# Side chains at the interface between a minibinder and YdeB

The target was YdeB, a putative transcription factor from Bacillota. The sequence used may represent a single domain of the protein.

Target sequence: MFEIGDNIVYPMQGAGVIESIIEKEIQGDVQQYFVIRLLIKKMEVMIPISRMDQSKIRLVVNSQTLEDVLQIFHNGRSDLSLPYKERFKMNTEKMRTGSIKDGAEVVRDLMRIDKEKSLNSSEKQMLGNAKKILISELELIKGITETQAKELLLQN

Starting minibinder, 81 residues: MKYKLIALEFEGDEEILVKKLEDGSYEAYFNDGDGEESPVNLSADSKKKLDAILKASDEEKLKEWTKENLGEPIKIRKIKQ

Here is the predicted structure of the unmutated complex.
Amino acid sequence: MFEIGDNIVYPMQGAGVIESIIEKEIQGDVQQYFVIRLLIKKMEVMIPISRMDQSKIRLVVNSQTLEDVLQIFHNGRSDLSLPYKERFKMNTEKMRTGSIKDGAEVVRDLMRIDKEKSLNSSEKQMLGNAKKILISELELIKGITETQAKELLLQN
Amino acid sequence: MKYKLIALEFEGDEEILVKKLEDGSYEAYFNDGDGEESPVNLSADSKKKLDAILKASDEEKLKEWTKENLGEPIKIRKIKQ
Repeated sequence: MFEIGDNIVYPMQGAGVIESIIEKEIQGDVQQYFVIRLLIKKMEVMIPISRMDQSKIRLVVNSQTLEDVLQIFHNGRSDLSLPYKERFKMNTEKMRTGSIKDGAEVVRDLMRIDKEKSLNSSEKQMLGNAKKILISELELIKGITETQAKELLLQN
Repeated sequence: MKYKLIALEFEGDEEILVKKLEDGSYEAYFNDGDGEESPVNLSADSKKKLDAILKASDEEKLKEWTKENLGEPIKIRKIKQ
């Protein structure tokens, strides 16, 4: 059950905060909405409370899970031998899970590949998006700035 | 009223759909790219300004309004009535 003040992740969109609950009528339909402020964008989105269970929105992970994920990010092995087509398919699927671990692995693996050879435009875009999402969750879990969160991901 | 739907496109496959409702007003919806549309929370003043801008078909003011309320779009698509 979600509450006001919860730090959440909207898959593919990044972390946010449930700011309030409001009641609103749209075309004769009166519902209660969670108002969610997304960190990456300067906007608030409204999601009907009744639809939260069917959404892929999750709470941010706890500190222990985050430390485990950072260990995997920094020390985990990458299979850099995969052909591009298989690698892109795998990373796309990982991004769609909404898992912090899967997202961190995408960031880790693409950063390592980029050091050896330039990523193509599709993978550069995926890396940029995956970083923004991961950074946004780090900011909320640790209560740190975007700059400080970026610094945590430079340690590879 | 010149437009039934306006798509405001942003980096990262993010899209805001401004739709004309049956009562003649406009609402902005966040499109998450996975088949879900969620209303964007806009103040009454912001919605009133948007309505006036769209009724006047003032494209420069629409760009300004979008930047102030939603961020800088990379593309604006418009669909006429």

The site centred on a target strand containing E44, V45, M46 and I47. Target Y10, I26 and M43 offered further nonpolar surface, and target K24, K41, K42, R51 and K56 supplied positive charges. All structures were computed, and every verdict on binding came from a predicted interface score, not a measurement.

Each candidate carried one or two swaps in the binder and was compared with the reference, the best design up to that point. Swaps were carried forward only when a candidate became the new reference.

## The paired strand and its surroundings

The first candidate, I16P/N69T, was far inferior to the starting design by the score. Binder I16, in strand 2, had only grazed target M43, as binder N69, in helix 2, had grazed target K42. The candidate could not be placed reliably on the target. Proline lacks a backbone amide hydrogen and may have disturbed the strand, but neither swap was tested alone.

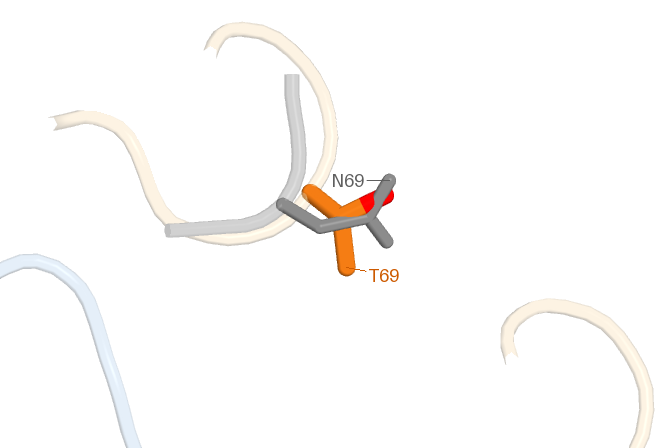
N69T is overlaid on the earlier pose, with the old side chain gray and the new one orange; target residues, blue in other close-ups, are too distant to appear. The close-ups each come from a single predicted structure, whose polar contacts are dashed; the text follows the consensus of the predictions, so the two can differ.

For E11H/N41M, the predicted effect was strongly negative. Binder E11, in strand 1, had no stable partner. Binder N41, in strand 4, had hydrogen-bonded to target E44 through both backbone and side chain while resting against target V35, E44 and M46. Methionine could not have supplied the same polar bond, which may partly explain why no dependable binding mode emerged.

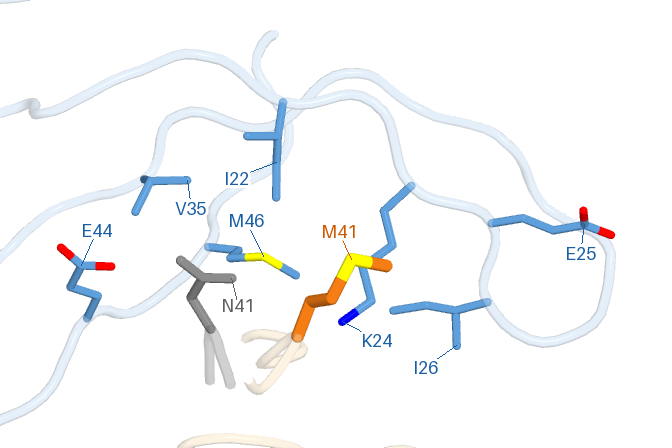
N41M is overlaid on the earlier pose near target residues including V35, E44 and M46.

E36K/N69S also proved far inferior by the score, and its placement was uncertain. Binder E36, in strand 4, had formed a salt bridge with target R51, so lysine plausibly turned attraction into repulsion. Any contribution from the swap at binder N69, beside target K42, could not be separated.

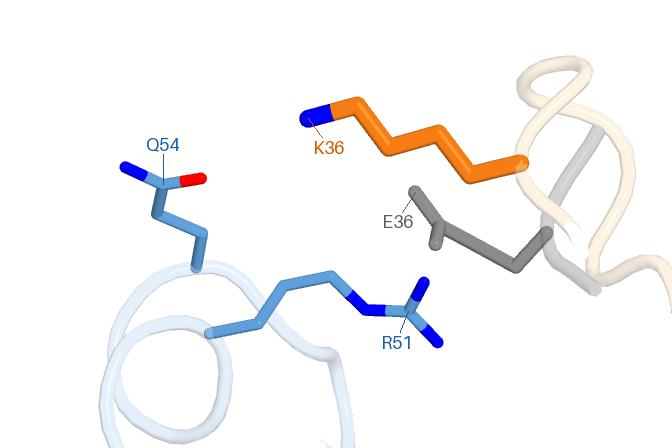
E36K is shown with target R51 and Q54.

The single swap N41I had a large negative predicted effect and left no trustworthy pose. Isoleucine might seem suited to nonpolar target V35 and M46, but its side chain cannot hydrogen-bond to target E44. The result suggested that a polar partner for that glutamate mattered more than added hydrophobic surface.

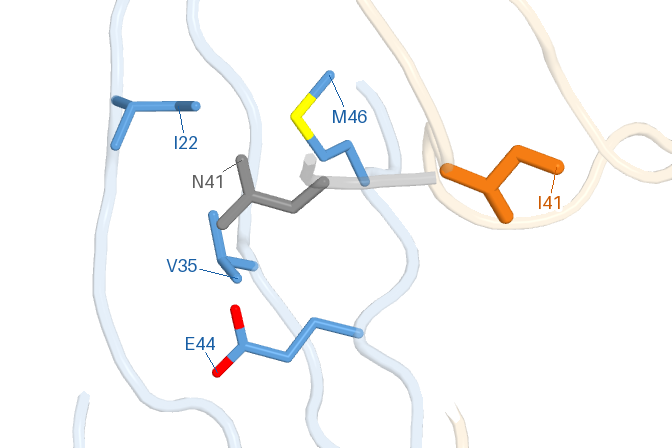
N41I is superimposed on the earlier pose beside target I22, V35, E44 and M46.

By the score, E22A/S38D was far inferior to the reference. Binder E22, in a loop, had brushed target Q27, and binder S38, in strand 4, had lain loosely against target Y10, V45, M46 and I47. No convincing complex was predicted. One possible cause was the cost of stripping water from an aspartate in such nonpolar surroundings.

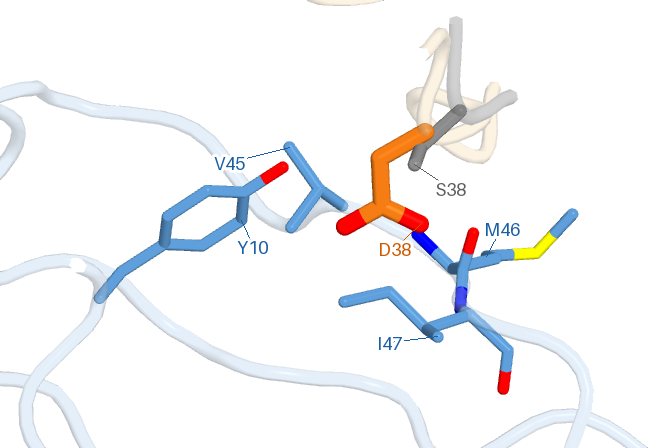
S38D is overlaid on the earlier pose with target Y10, V45, M46 and I47.

## A binder loop and strands 2 and 3

G12T produced a strongly negative predicted effect. Binder G12 had made no persistent contact and the candidate had no reliable pose, so contacts did not explain the result. Glycine may have allowed this loop a backbone conformation that is difficult for threonine.

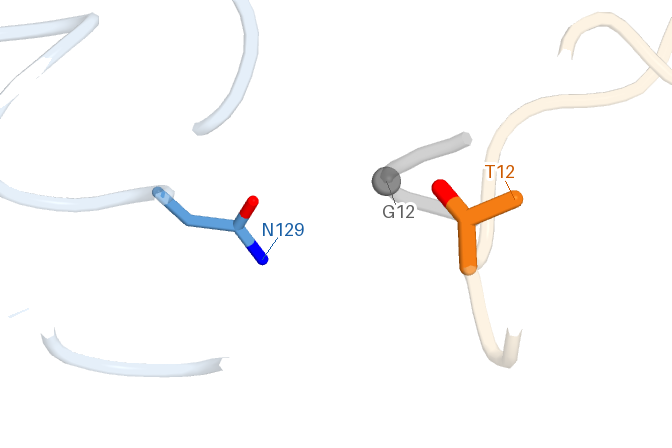
G12T is overlaid on the earlier pose near target N129.

The candidate carrying E27N was far inferior by the score. Binder E27, in strand 3, had formed a salt bridge with target K24. Asparagine is shorter and uncharged, and losing that pairing may have been why the binder's position became uncertain.

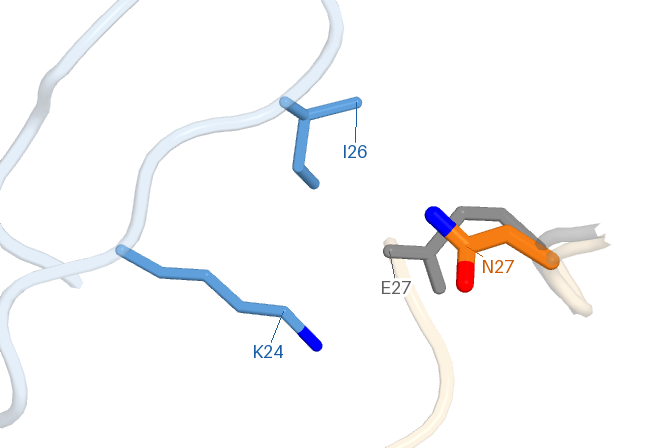
E27N is superimposed on the earlier pose beside target K24 and I26.

With E27D, the predicted effect was again large and negative. Aspartate kept the charge but found no lasting partner, and binder L21 also lost its packing against target Q27. Charge alone was apparently insufficient: the extra methylene of glutamate probably provided the reach to target K24.

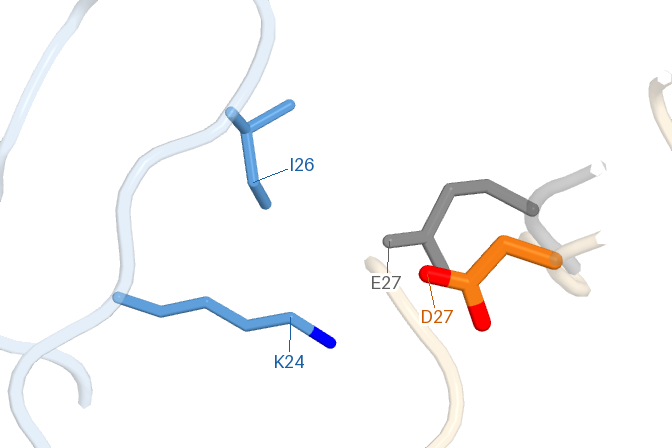
E27D appears with target K24 and I26.

E27L/V40N was likewise far inferior by the score, with no credible placement. It removed the acidic partner of target K24 and put a polar amide at binder position 40, in strand 4, where valine had rested on target M43. Either change could have been responsible.

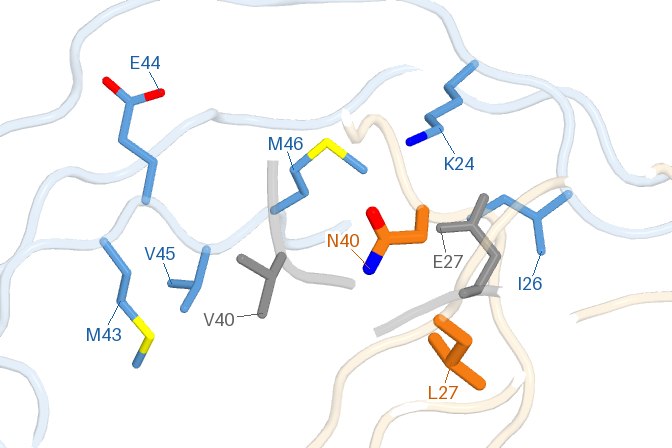
V40N and E27L are overlaid on the earlier pose near target residues including K24, I26, M43 and V45.

Combining swaps as E27K/F30Y gave a strongly negative predicted effect, and the pose was unresolved. Lysine brought a like charge toward target K24. Tyrosine added a hydroxyl to a strand 3 ring that had nestled among target Y10, Q13, M43 and V45. Given the earlier results at binder position 27, this pair revealed little about tyrosine itself.

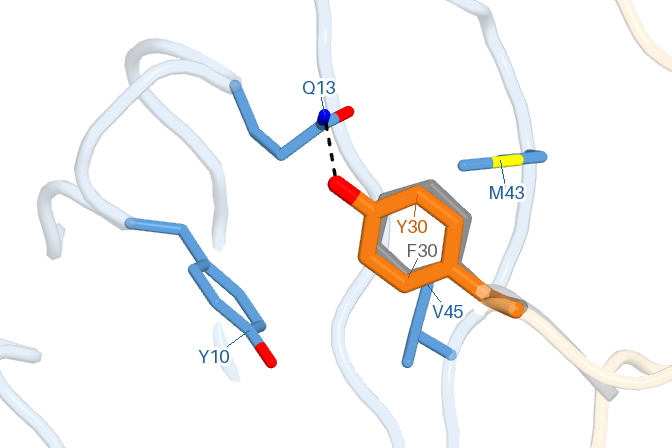
F30Y is shown among target Y10, Q13, M43 and V45.

## Backbone pairing at target E44 and M46

The score marked E14N/N41P as far inferior, and no dependable complex emerged. Binder E14, in strand 2, had formed a salt bridge with target K41, which neutral asparagine could not retain. Proline at binder position 41 offered target E44 neither a backbone nor a side-chain hydrogen-bond donor. Both losses may have contributed.

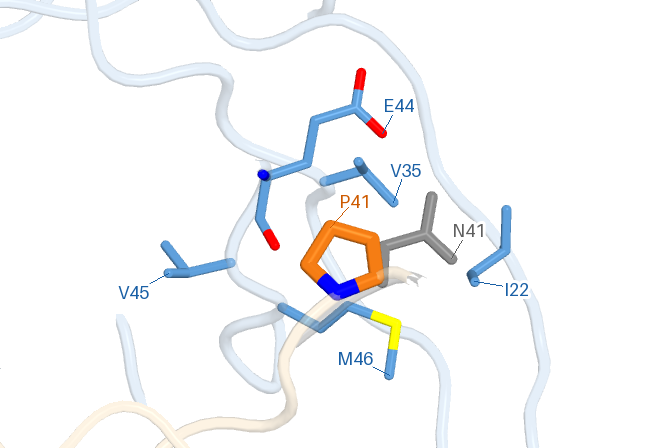
N41P is overlaid on the earlier pose with target I22, V35, E44, V45 and M46.

The predicted effect of P39G was negative. Binder P39, in strand 4, had lain against target I26, Y33 and M46 and formed a backbone hydrogen bond with that methionine. Glycine preserved the bond but lost the packing, suggesting that the ring supplied useful nonpolar contact.

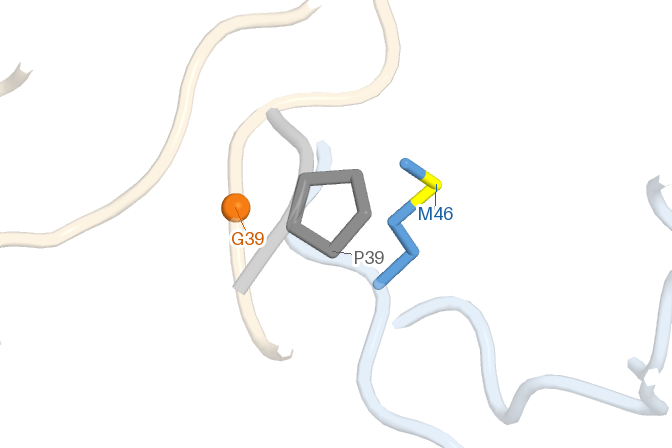
P39G is shown beside target M46, with the old binder overlaid on the new pose.

At the same position, P39T was far inferior by the score. Threonine kept the backbone bond and the contacts with target I26 and M46, losing target Y33, while binder E14 gained a hydrogen bond to target Q13. These contacts did not explain why the penalty exceeded that for glycine. Both swaps may have sacrificed a helpful backbone restraint.

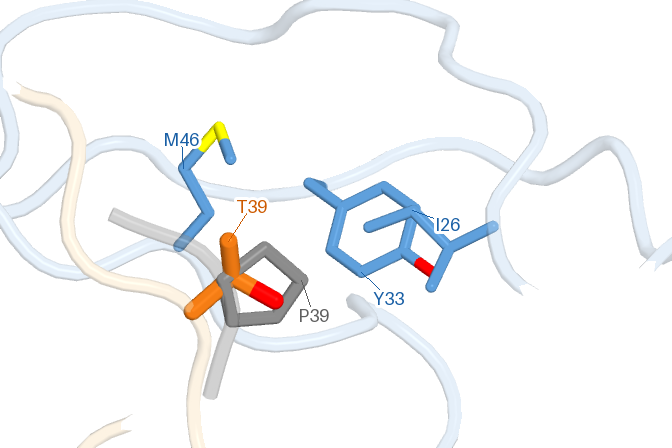
P39T appears with target I26, Y33 and M46.

## The surface around target M43 and E44

F30L was superior by the score and became the reference. Leucine retained contact with target Q13, M43 and V45 but not target Y10, whose hydrogen bond passed from binder D32 to binder S38. Binder L70 gained a backbone hydrogen bond to target K41, while binder N41 lost its packing against target V35. A smaller side chain that remained hydrophobic may have let the surfaces settle together more favorably.

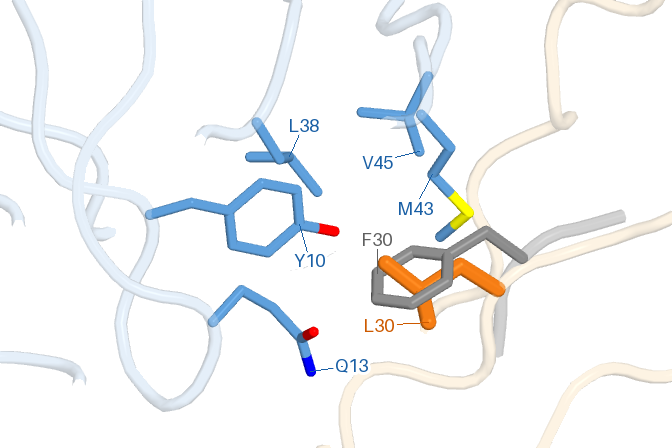
F30L is shown among target Y10, Q13, L38, M43 and V45.

When E27L/V40N was repeated on this reference, its predicted effect remained strongly negative and its placement unreliable. Binder E27 had by now only a marginal contact with target K24, whereas binder V40 still lay against target M43. This cast some suspicion on V40N without isolating it.

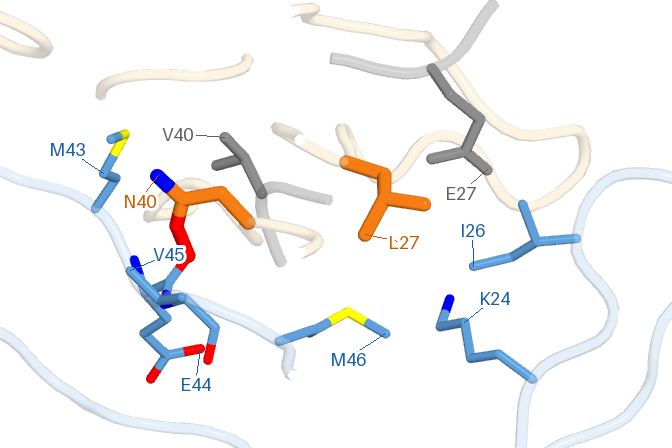
V40N and E27L appear with target residues including K24, I26, M43 and V45.

Y29W/N41R had a positive predicted effect, and both swaps joined F30L in the reference. Binder Y29, in strand 3, had skimmed target I26, and tryptophan made no consistent contact. Binder R41 kept the backbone bond to target E44 and the packing against target E44 and M46, while a salt bridge replaced the side-chain hydrogen bond.

The pose also shifted. Binder E14 gained a hydrogen bond to target Q13, binder I16 met target K41, and binder L30 exchanged target V45 for Y10. Binder L21 lost its packing with target Q27, and binder S38 its bond to target Y10. Arginine plausibly suited the site because, unlike methionine, isoleucine or proline, it combined a nonpolar stem with a tip complementary to glutamate. The gain nevertheless belonged to the pair, since tryptophan could have acted indirectly.

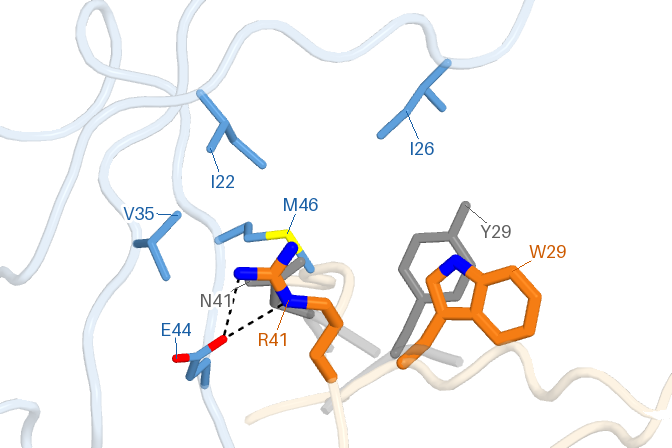
N41R and Y29W are shown with target I22, I26, V35, E44 and M46.

## The charged patches at target R51 and K41

The predicted effect of E36L/E60D was roughly neutral, so the reference stood. Binder L36 gave up the salt bridge with target R51 for faint contacts with target Y10, I47 and R51. Binder position 60, in helix 2, had no regular partner before or after. Elsewhere, binder G12 gained a backbone hydrogen bond to target R96, and binder L30 lost its packing against target M43. The bridge thus appeared dispensable, or compensated for, in this background.

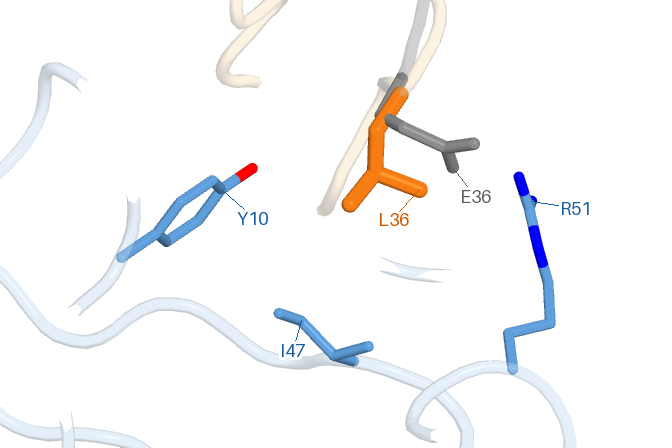
E36L appears beside target Y10, I47 and R51.

E14P/E36L was far inferior by the score. Binder P14 rested against target Q13 but lost the hydrogen bond to it and the salt bridge with target K41, while binder L36 only grazed target Y10 and R51. Binder I16, D34 and V40 also lost contacts with target K41, K56 and V45, respectively. Because E36L had been tolerated in the preceding candidate, proline was the likelier cause, through lost polar bonds or a distorted strand.

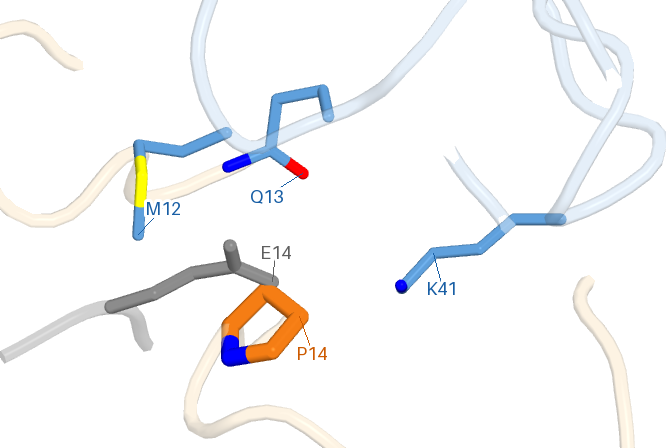
E14P is shown with target M12, Q13 and K41.

For D13G/I16L, the predicted effect was negative. Binder position 13, in a loop, touched target R96 only lightly with either residue. Binder I16 had fitted against target K41 and M43, whereas leucine merely brushed the methionine. Binder F10 and L70 picked up packing with target K41, but binder P39 lost its packing with target I26. Isoleucine's shape may have suited the strand better, although a more flexible loop could also have been costly.

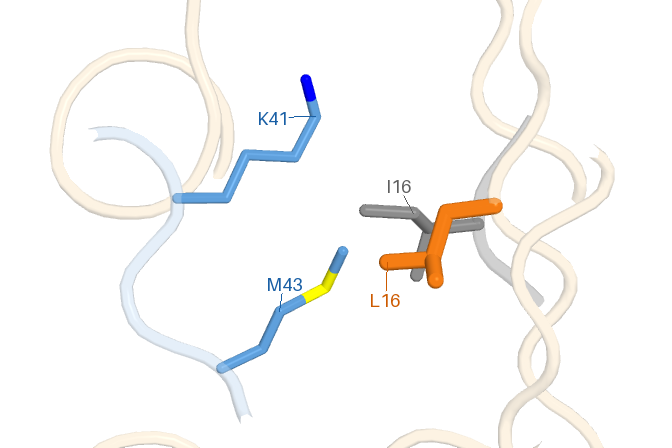
I16L appears beside target K41 and M43.

## The whole interface

The best design carried Y29W/F30L/N41R. It was far superior to the start by the score, and its interface was predicted with confidence. Alongside the strand contacts, binder E11 lay against target Q125 and hydrogen-bonded to target N129, binder D32 hydrogen-bonded to target Y10, and binder N69 and L70 made backbone bonds to target K42 and K41, respectively.

Final sequence: MKYKLIALEFEGDEEILVKKLEDGSYEAWLNDGDGEESPVRLSADSKKKLDAILKASDEEKLKEWTKENLGEPIKIRKIKQ

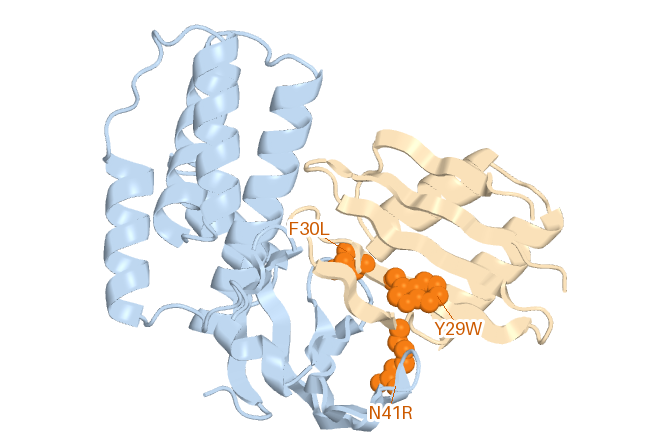
The final complex is shown with the target pale blue, the binder pale orange and the side chains of Y29W/F30L/N41R as orange spheres.

The predictions favored a binder whose strand 4 paired with the backbone of target E44 and M46. On the binder, this meant proline at 39, probably a nonpolar residue such as valine at 40, and a side chain at 41 able to bond with the target glutamate, with arginine faring best in the company of W29. Binder position 30 favored leucine over phenylalanine on the patch around target M43, which binder I16 also covered.

Around that core, the favored design kept acidic binder residues E14, D34 and E36 opposite target K41, K56 and R51, although D34 was never varied and E36 appeared replaceable by leucine. The predictions also favored retaining binder G12 and E27, even though neither was a prominent contact in the final complex. Single swaps argued against shortening binder E27, replacing binder P39 or placing isoleucine at 41. Paired swaps argued, less conclusively, against new prolines in the binder's strands, aspartate at binder position 38, and lysines facing the target's positive charges.